Biochemist: A tryptophan sits midway along a helical stretch of our target, a polymerase beta nucleotidyltransferase domain-containing protein from Myxococcota.

The target sequence is MAHPDLLQRLRQTLAGRADVRVAVLFGSEARGTARPDSDVDVAVDAPGVDLLDLRAQLSCALDREVDVVALEEASIPLHEALIHDGVVVHEGYPGAGALWRSRTLAMLETDRPWYARMRDAWLTRVKEKGFARG

The 66-residue minibinder starts as MKKLKKLERLLSKHPKLAIEILGALKDFMEENRERFGGPPGSPIYEKWREQAIDIAKETARELLKQ

Predicted starting complex, target first:
């Protein structure tokens, strides 16, 4: 369970940022297993926003190392972690979090089995051929 | 490609491993394109390429923990 003070600070820092459509806390802080020196992991849907600037803003506000990941670049396993453990900390418009969750669940229903087959094929290849080039 | 550059950065201090993983990724993609990727330029091909990079990156992270 994420620390209430951390959630409050994230929400306050992001308040009013309509250019950030959704922000989701994930990782050890979202699971409640963070150590004091753990990074704070945030995934965002923020097209047009400079994520290095956003990372800097959040890191400064929290006095913590913050990693920011674009939702559009997230891997299938990251999307699953976001659904399972993620805490929505910002909505740029009413219902943005619910829409994000609904769309992600729908995508995972179609893409998870395909990703699993592809991952198995890759791991099989690595076991049989190692990392040999060509 | 933004994802490929991130993988290269992850491996930047390990040039021998970088050659091995990037080579294996290239060969994997060529060998399995019709199975998973479809024709170049298709929406399925773009998804395939991005996810293949993610899978190789997972392997790189596992090896770097050792």
């Amino acid at each position: 369970m994420a620390h209430p003070d951390l959630l409050q600070r994230l929400r306050q820092t992001l308040a009013g940022r309509a250019d950030v459509r959704v922000a989701v806390l994930f990782g050890s802080e979202a699971r409640g297993t963070a150590r004091p020196d753990s990074d704070v992991d945030v995934a965002v849907d923020a097209p047009g926003v400079d994520l290095l600037d956003l990372r800097a803003q959040l890191s400064c506000a929290l006095d913590r190392e913050v990693d920011v990941v674009a939702l559009e670049e997230a891997s299938i396993p990251l999307h699953e972690a976001l659904i399972h453990d993620g805490v929505v900390v910002h909505e740029g418009y009413p219902g943005a979090g619910a829409l994000w969750r609904s769309r992600t669940l729908a995508m995972l229903e179609t893409d998870r089995p395909w990703y699993a087959r592809m991952r198995d094929a890759w791991l099989t290849r690595v076991k049989e051929k190692g990392f040999a080039r060509g | 490609m933004k994802k490929l550059k991130k993988l290269e950065r992850l491996l930047s201090k390990h040039p021998k491993l970088a050659i091995e993983i990037l080579g294996a990724l290239k060969d994997f993609m060529e060998e399995n394109r019709e199975r998973f990727g479809g024709p170049p330029g298709s929406p399925i091909y773009e998804k395939w390429r991005e996810q293949a990079i993610d899978i190789a990156k997972e392997t790189a992270r596992e090896l770097l923990k050792q």

How do they meet?

Structural biologist: That tryptophan, the target's W122, lies against binder helices 2 and 3. Target residues W114, Y115, M118 and F131 extend the nonpolar surface, bordered by charges such as E73, D111 and R125. All structures and binding changes here are computed, with no measurement to confirm them.

Biochemist: Do the binder substitutions D to T at position 27, Q to E at 51, A to D at 52 and T to D at 59 reduce predicted affinity?

Structural biologist: Yes, greatly, and no reliable complex emerges. Acids beside the target's M118 and W122 may be costly to bury, though no single substitution can be blamed.

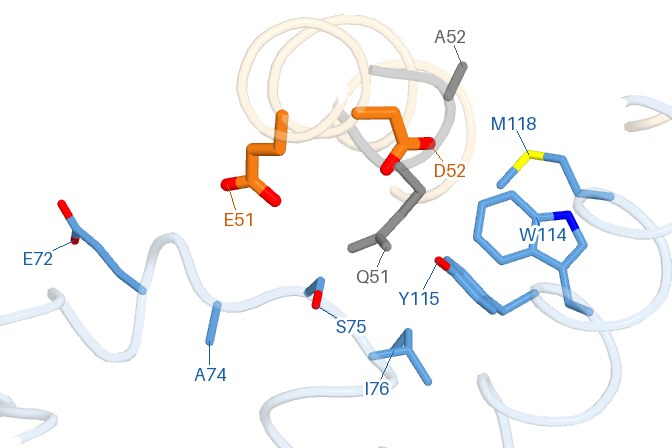
Q to E at 51 and A to D at 52, overlaid on the parent pose near target W114, Y115 and M118, with old side chains gray, new ones orange and target residues blue. Throughout, dashed lines are the polar contacts of just the one model drawn; a bond that most other predictions lack is treated as absent in the text.

Biochemist: Is a design with A to T at position 24, D to N at 27, A to E at 52 and E to R at 58 predicted to bind better?

Structural biologist: No, it is predicted to bind far worse, with no dependable pose. The binder's D27 and E58 pair with target R125 and R119, so removing both acids plausibly contributes.

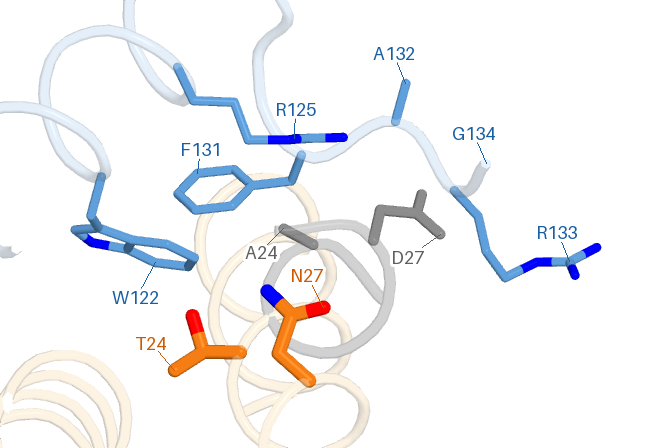
D to N at 27 and A to T at 24, overlaid on the parent pose near target W122, R125 and F131.

Biochemist: What's the verdict on K to N at position 3, D to E at 27, F to Y at 36 and A to Y at 56?

Structural biologist: Unfavorable: much weaker predicted binding. The binder shifts, losing position 3's grip on target E73 and position 27's salt bridge. Y36 keeps its contacts, but Y56 may be too bulky to sit against target W122.

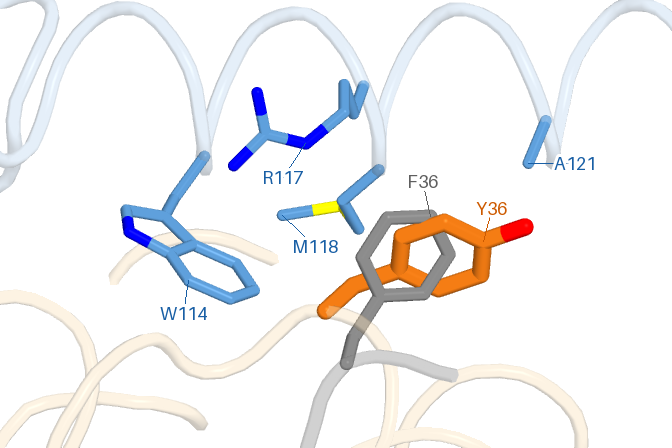
F to Y at 36, beside target R117, M118 and A121.

Biochemist: What should we expect from E to T at position 20, I to R at 21, L to K at 25 and Q to F at 51?

Structural biologist: Sharply diminished binding is expected, and the placement is uncertain. Charges replace the hydrocarbons touching target F131 and W122, a possible cause.

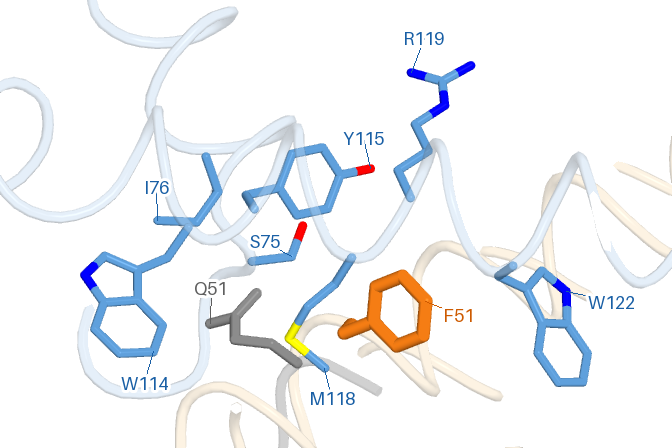
Q to F at 51, beside target W114, Y115 and M118.

Biochemist: With K to N at position 2, L to N at 25, F to V at 28 and A to S at 52, would predicted binding strengthen?

Structural biologist: No, it is predicted to weaken greatly. S52 gains a hydrogen bond to target W122, but N2 loses the salt bridge to E73, and the shorter V28 misses A121 and R125.

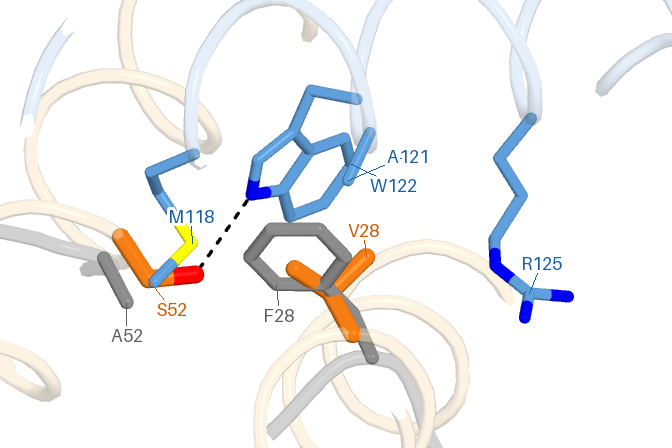
F to V at 28 and A to S at 52, with the old binder overlaid on the new pose, near target M118 and W122.

Biochemist: Does L to N at position 25 alone reduce computed affinity?

Structural biologist: Yes, in the prediction, though less severely. Asparagine still touches target W122, but a polar amide probably suits that ring less than leucine does. Some contacts with target E73 and F131 also disappear.

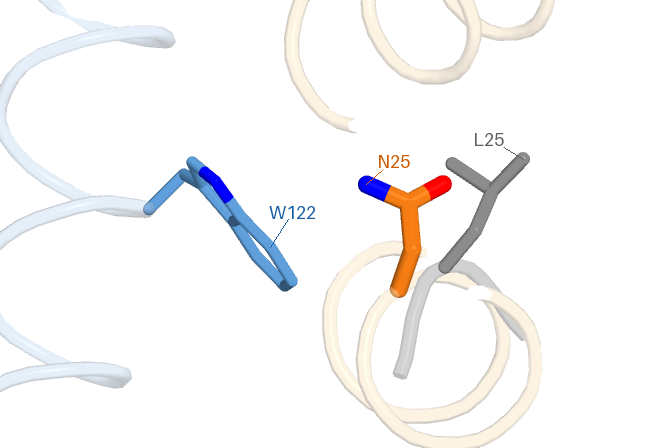
L to N at 25, beside target W122.

Biochemist: Is A to M at position 52 likely to strengthen predicted binding?

Structural biologist: No, probably neutral. Alanine only grazes target M118, whereas methionine rests on M118 and W122. Losses elsewhere, including binder F28's contact with M118, may cancel the gain. The parent sequence stays.

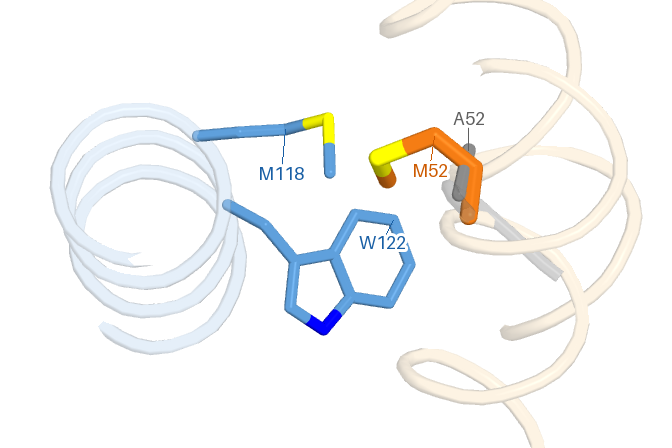
A to M at 52, beside target M118 and W122.

Biochemist: And the verdict on F to A at position 28?

Structural biologist: Unfavorable: far weaker predicted binding, with no trustworthy pose. The ring spans target M118, A121, W122 and R125, and a methyl group presumably leaves that space empty.

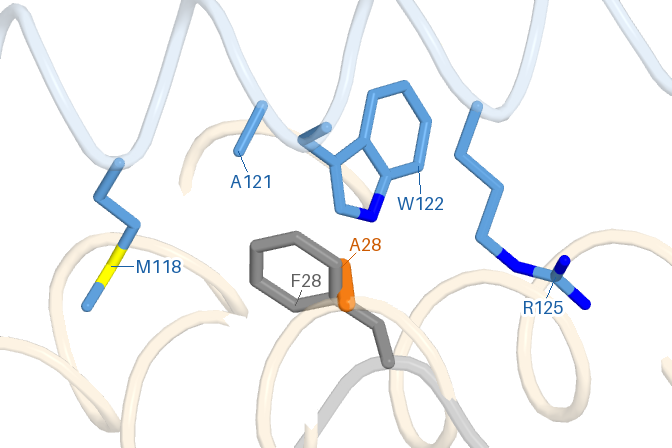
F to A at 28, beside target M118, A121, W122 and R125.

Biochemist: What is the expected effect of N to H at position 32, R to E at 35, Q to M at 51 and T to H at 59?

Structural biologist: They are expected to enhance binding greatly, and this becomes the parent sequence. M51 keeps glutamine's contacts with target W114, Y115 and M118, adding D111. H59 preserves the hydrogen bond to W122 and newly reaches L123 and V126. H32 only brushes the target, and E35 makes no lasting contact. Fuller coverage of nonpolar surface may outweigh binder E58's lost salt bridge, but the credit cannot be divided.

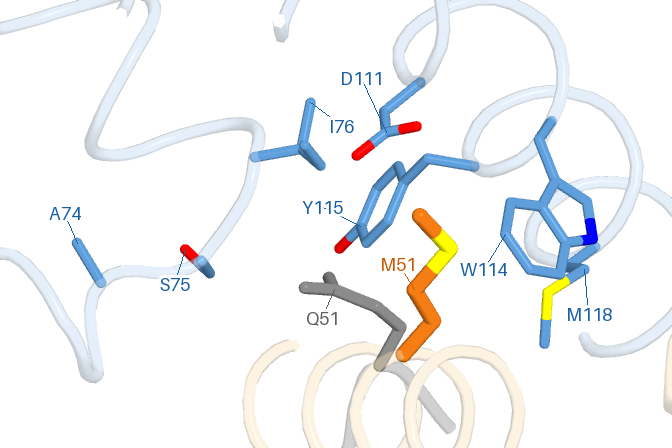
Q to M at 51, beside target D111, W114, Y115 and M118.

Biochemist: If that binder carried W to Y at position 48, A to S at 56, E to Q at 58 and L to F at 63, would it be expected to bind more strongly?

Structural biologist: No, much more weakly in the model. Y48 and S56 retain their partners, but position 63 leaves target F131 and binder L25 leaves W122, suggesting a looser fit.

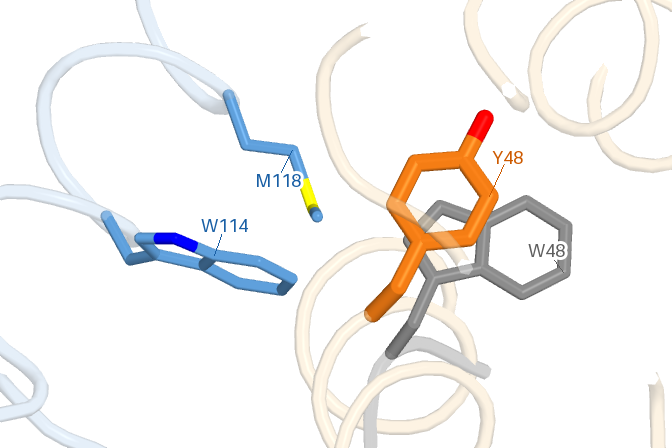
W to Y at 48, beside target W114 and M118.

Biochemist: Do F to L at position 28, F to V at 36, I to H at 55 and A to P at 56 reduce modelled affinity?

Structural biologist: Yes, a large drop is predicted, without a credible pose. Both rings are lost, I55's contact with target M118 and W122 passes to a polar residue, and proline may disrupt helix 3.

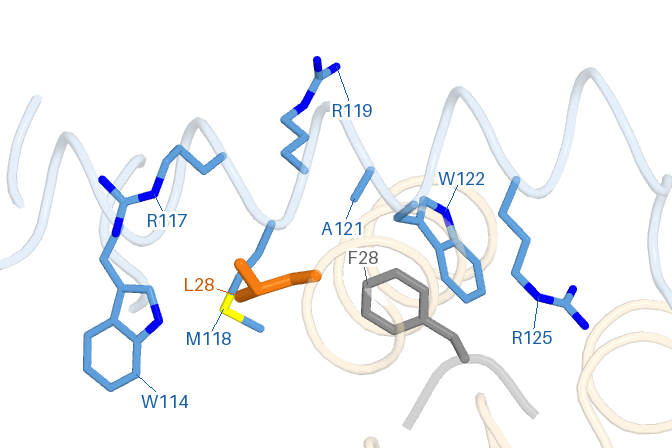
F to L at 28, overlaid on the parent pose near target A121, W122 and R125.

Biochemist: Are I to W at position 19, D to Y at 27, A to M at 52 and H to D at 59 likely to help?

Structural biologist: No, they are predicted to weaken binding greatly, and the pose is unresolved. Position 27 loses the charge that pairs with target R125, while aspartate at 59 may be a poor neighbor for nonpolar L123, V126 and F131.

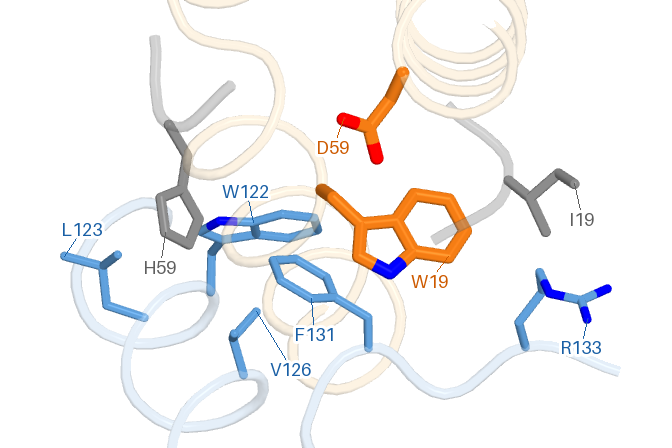
I to W at 19 and H to D at 59, overlaid on the parent pose near target W122, V126 and F131.

Biochemist: What's the verdict on D to T at position 27 alone?

Structural biologist: Unfavorable: weaker predicted binding. Aspartate forms a salt bridge with target R125, which the uncharged threonine hardly reaches. That loss is the likely cost.

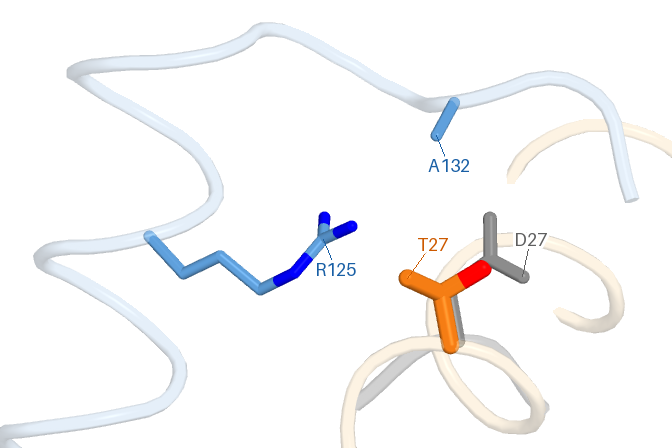
D to T at 27, beside target R125.

Biochemist: What do you expect from K to E at position 3, A to S at 24, M to Y at 51 and L to A at 63?

Structural biologist: Much diminished binding is expected. The pose moves, and E3 loses target E73, perhaps through repulsion. S24 trades aromatic neighbors for a hydrogen bond to R125, Y51 gains I76 but loses D111 and M118, and A63 falls short of F131.

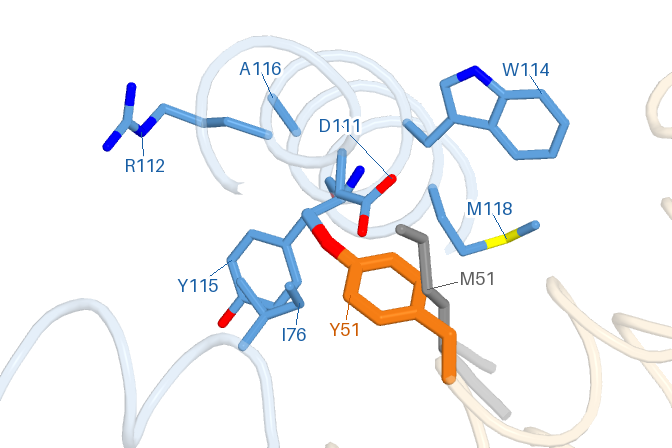
M to Y at 51, beside target I76, W114 and Y115.

Biochemist: With W to K at position 48, would modelled binding get stronger?

Structural biologist: Yes, it is predicted to, making this the parent sequence. Lysine still lies against target W114 but gives up M118. Binder H32 now meets M118, and E35 packs against W114 and hydrogen-bonds to it through its backbone. Removing the bulky indole may let them settle in.

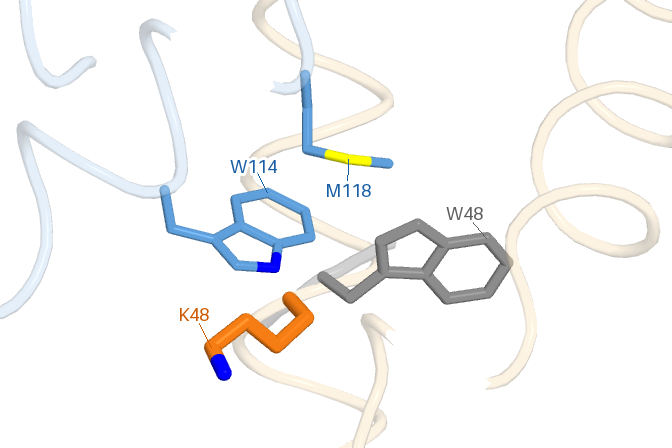
W to K at 48, beside target W114 and M118.

Biochemist: Do D to E at position 27, H to S at 32, F to W at 36 and M to L at 51 reduce computed affinity?

Structural biologist: Yes, substantially, by prediction. E27 gains a salt bridge to target R125, but S32 loses M118, and binder positions 36 and 51 both leave W114, as does E35's backbone hydrogen bond. Those losses probably dominate.

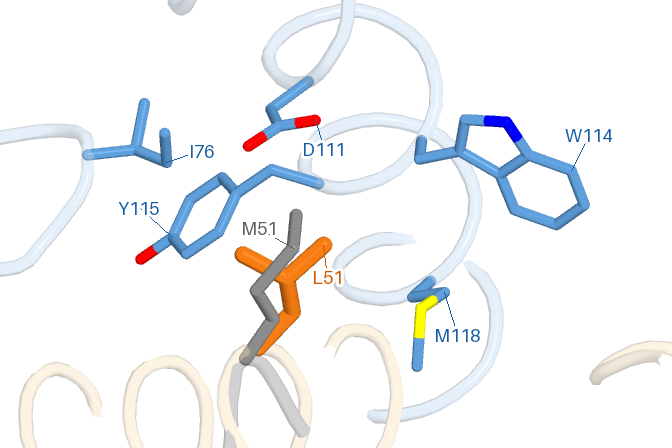
M to L at 51, beside target I76, W114 and M118.

Biochemist: Is D to N at position 54 likely to strengthen predicted binding?

Structural biologist: No, it is expected to weaken it. Both side chains touch target S75, so the contacts leave this unexplained.

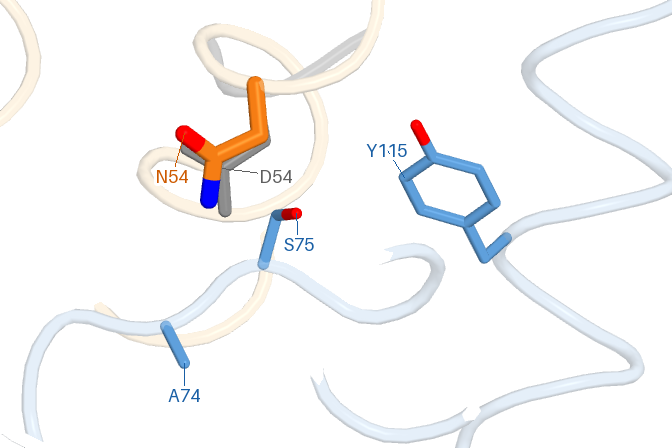
D to N at 54, beside target A74, S75 and Y115.

Biochemist: Which design comes out best?

Structural biologist: The one carrying H32, E35, K48, M51 and H59. Its interface is confidently modelled, and it is predicted to bind far better than the start.

Its sequence is MKKLKKLERLLSKHPKLAIEILGALKDFMEEHREEFGGPPGSPIYEKKREMAIDIAKEHARELLKQ

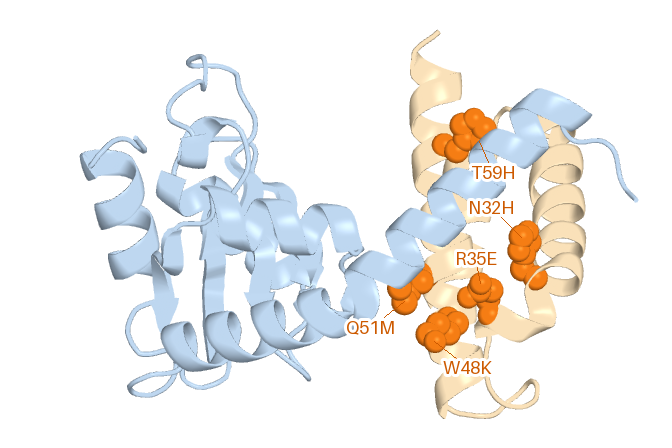
The final complex, with the target pale blue, the binder pale orange and substituted side chains as orange spheres.

Biochemist: So what does this target want?

Structural biologist: The predictions favor nonpolar packing around its W122 and M118, with the binder's F28 and L25 best supported by single substitutions. Binder I55, a small A24 and a small A56 also line W122, while I21 and L63 cover F131. Near target W114, lysine beats tryptophan at binder position 48. H32, E35, M51 and H59 are favored as a group.

At the edges, the predictions prefer aspartate to threonine at 27 and to asparagine at 54, although D27 touches target R133 rather than R125 in the best design. They argue against shrinking F28 or making position 25 polar and, less certainly, against acids at 52 or 59 and bulk or proline at 56.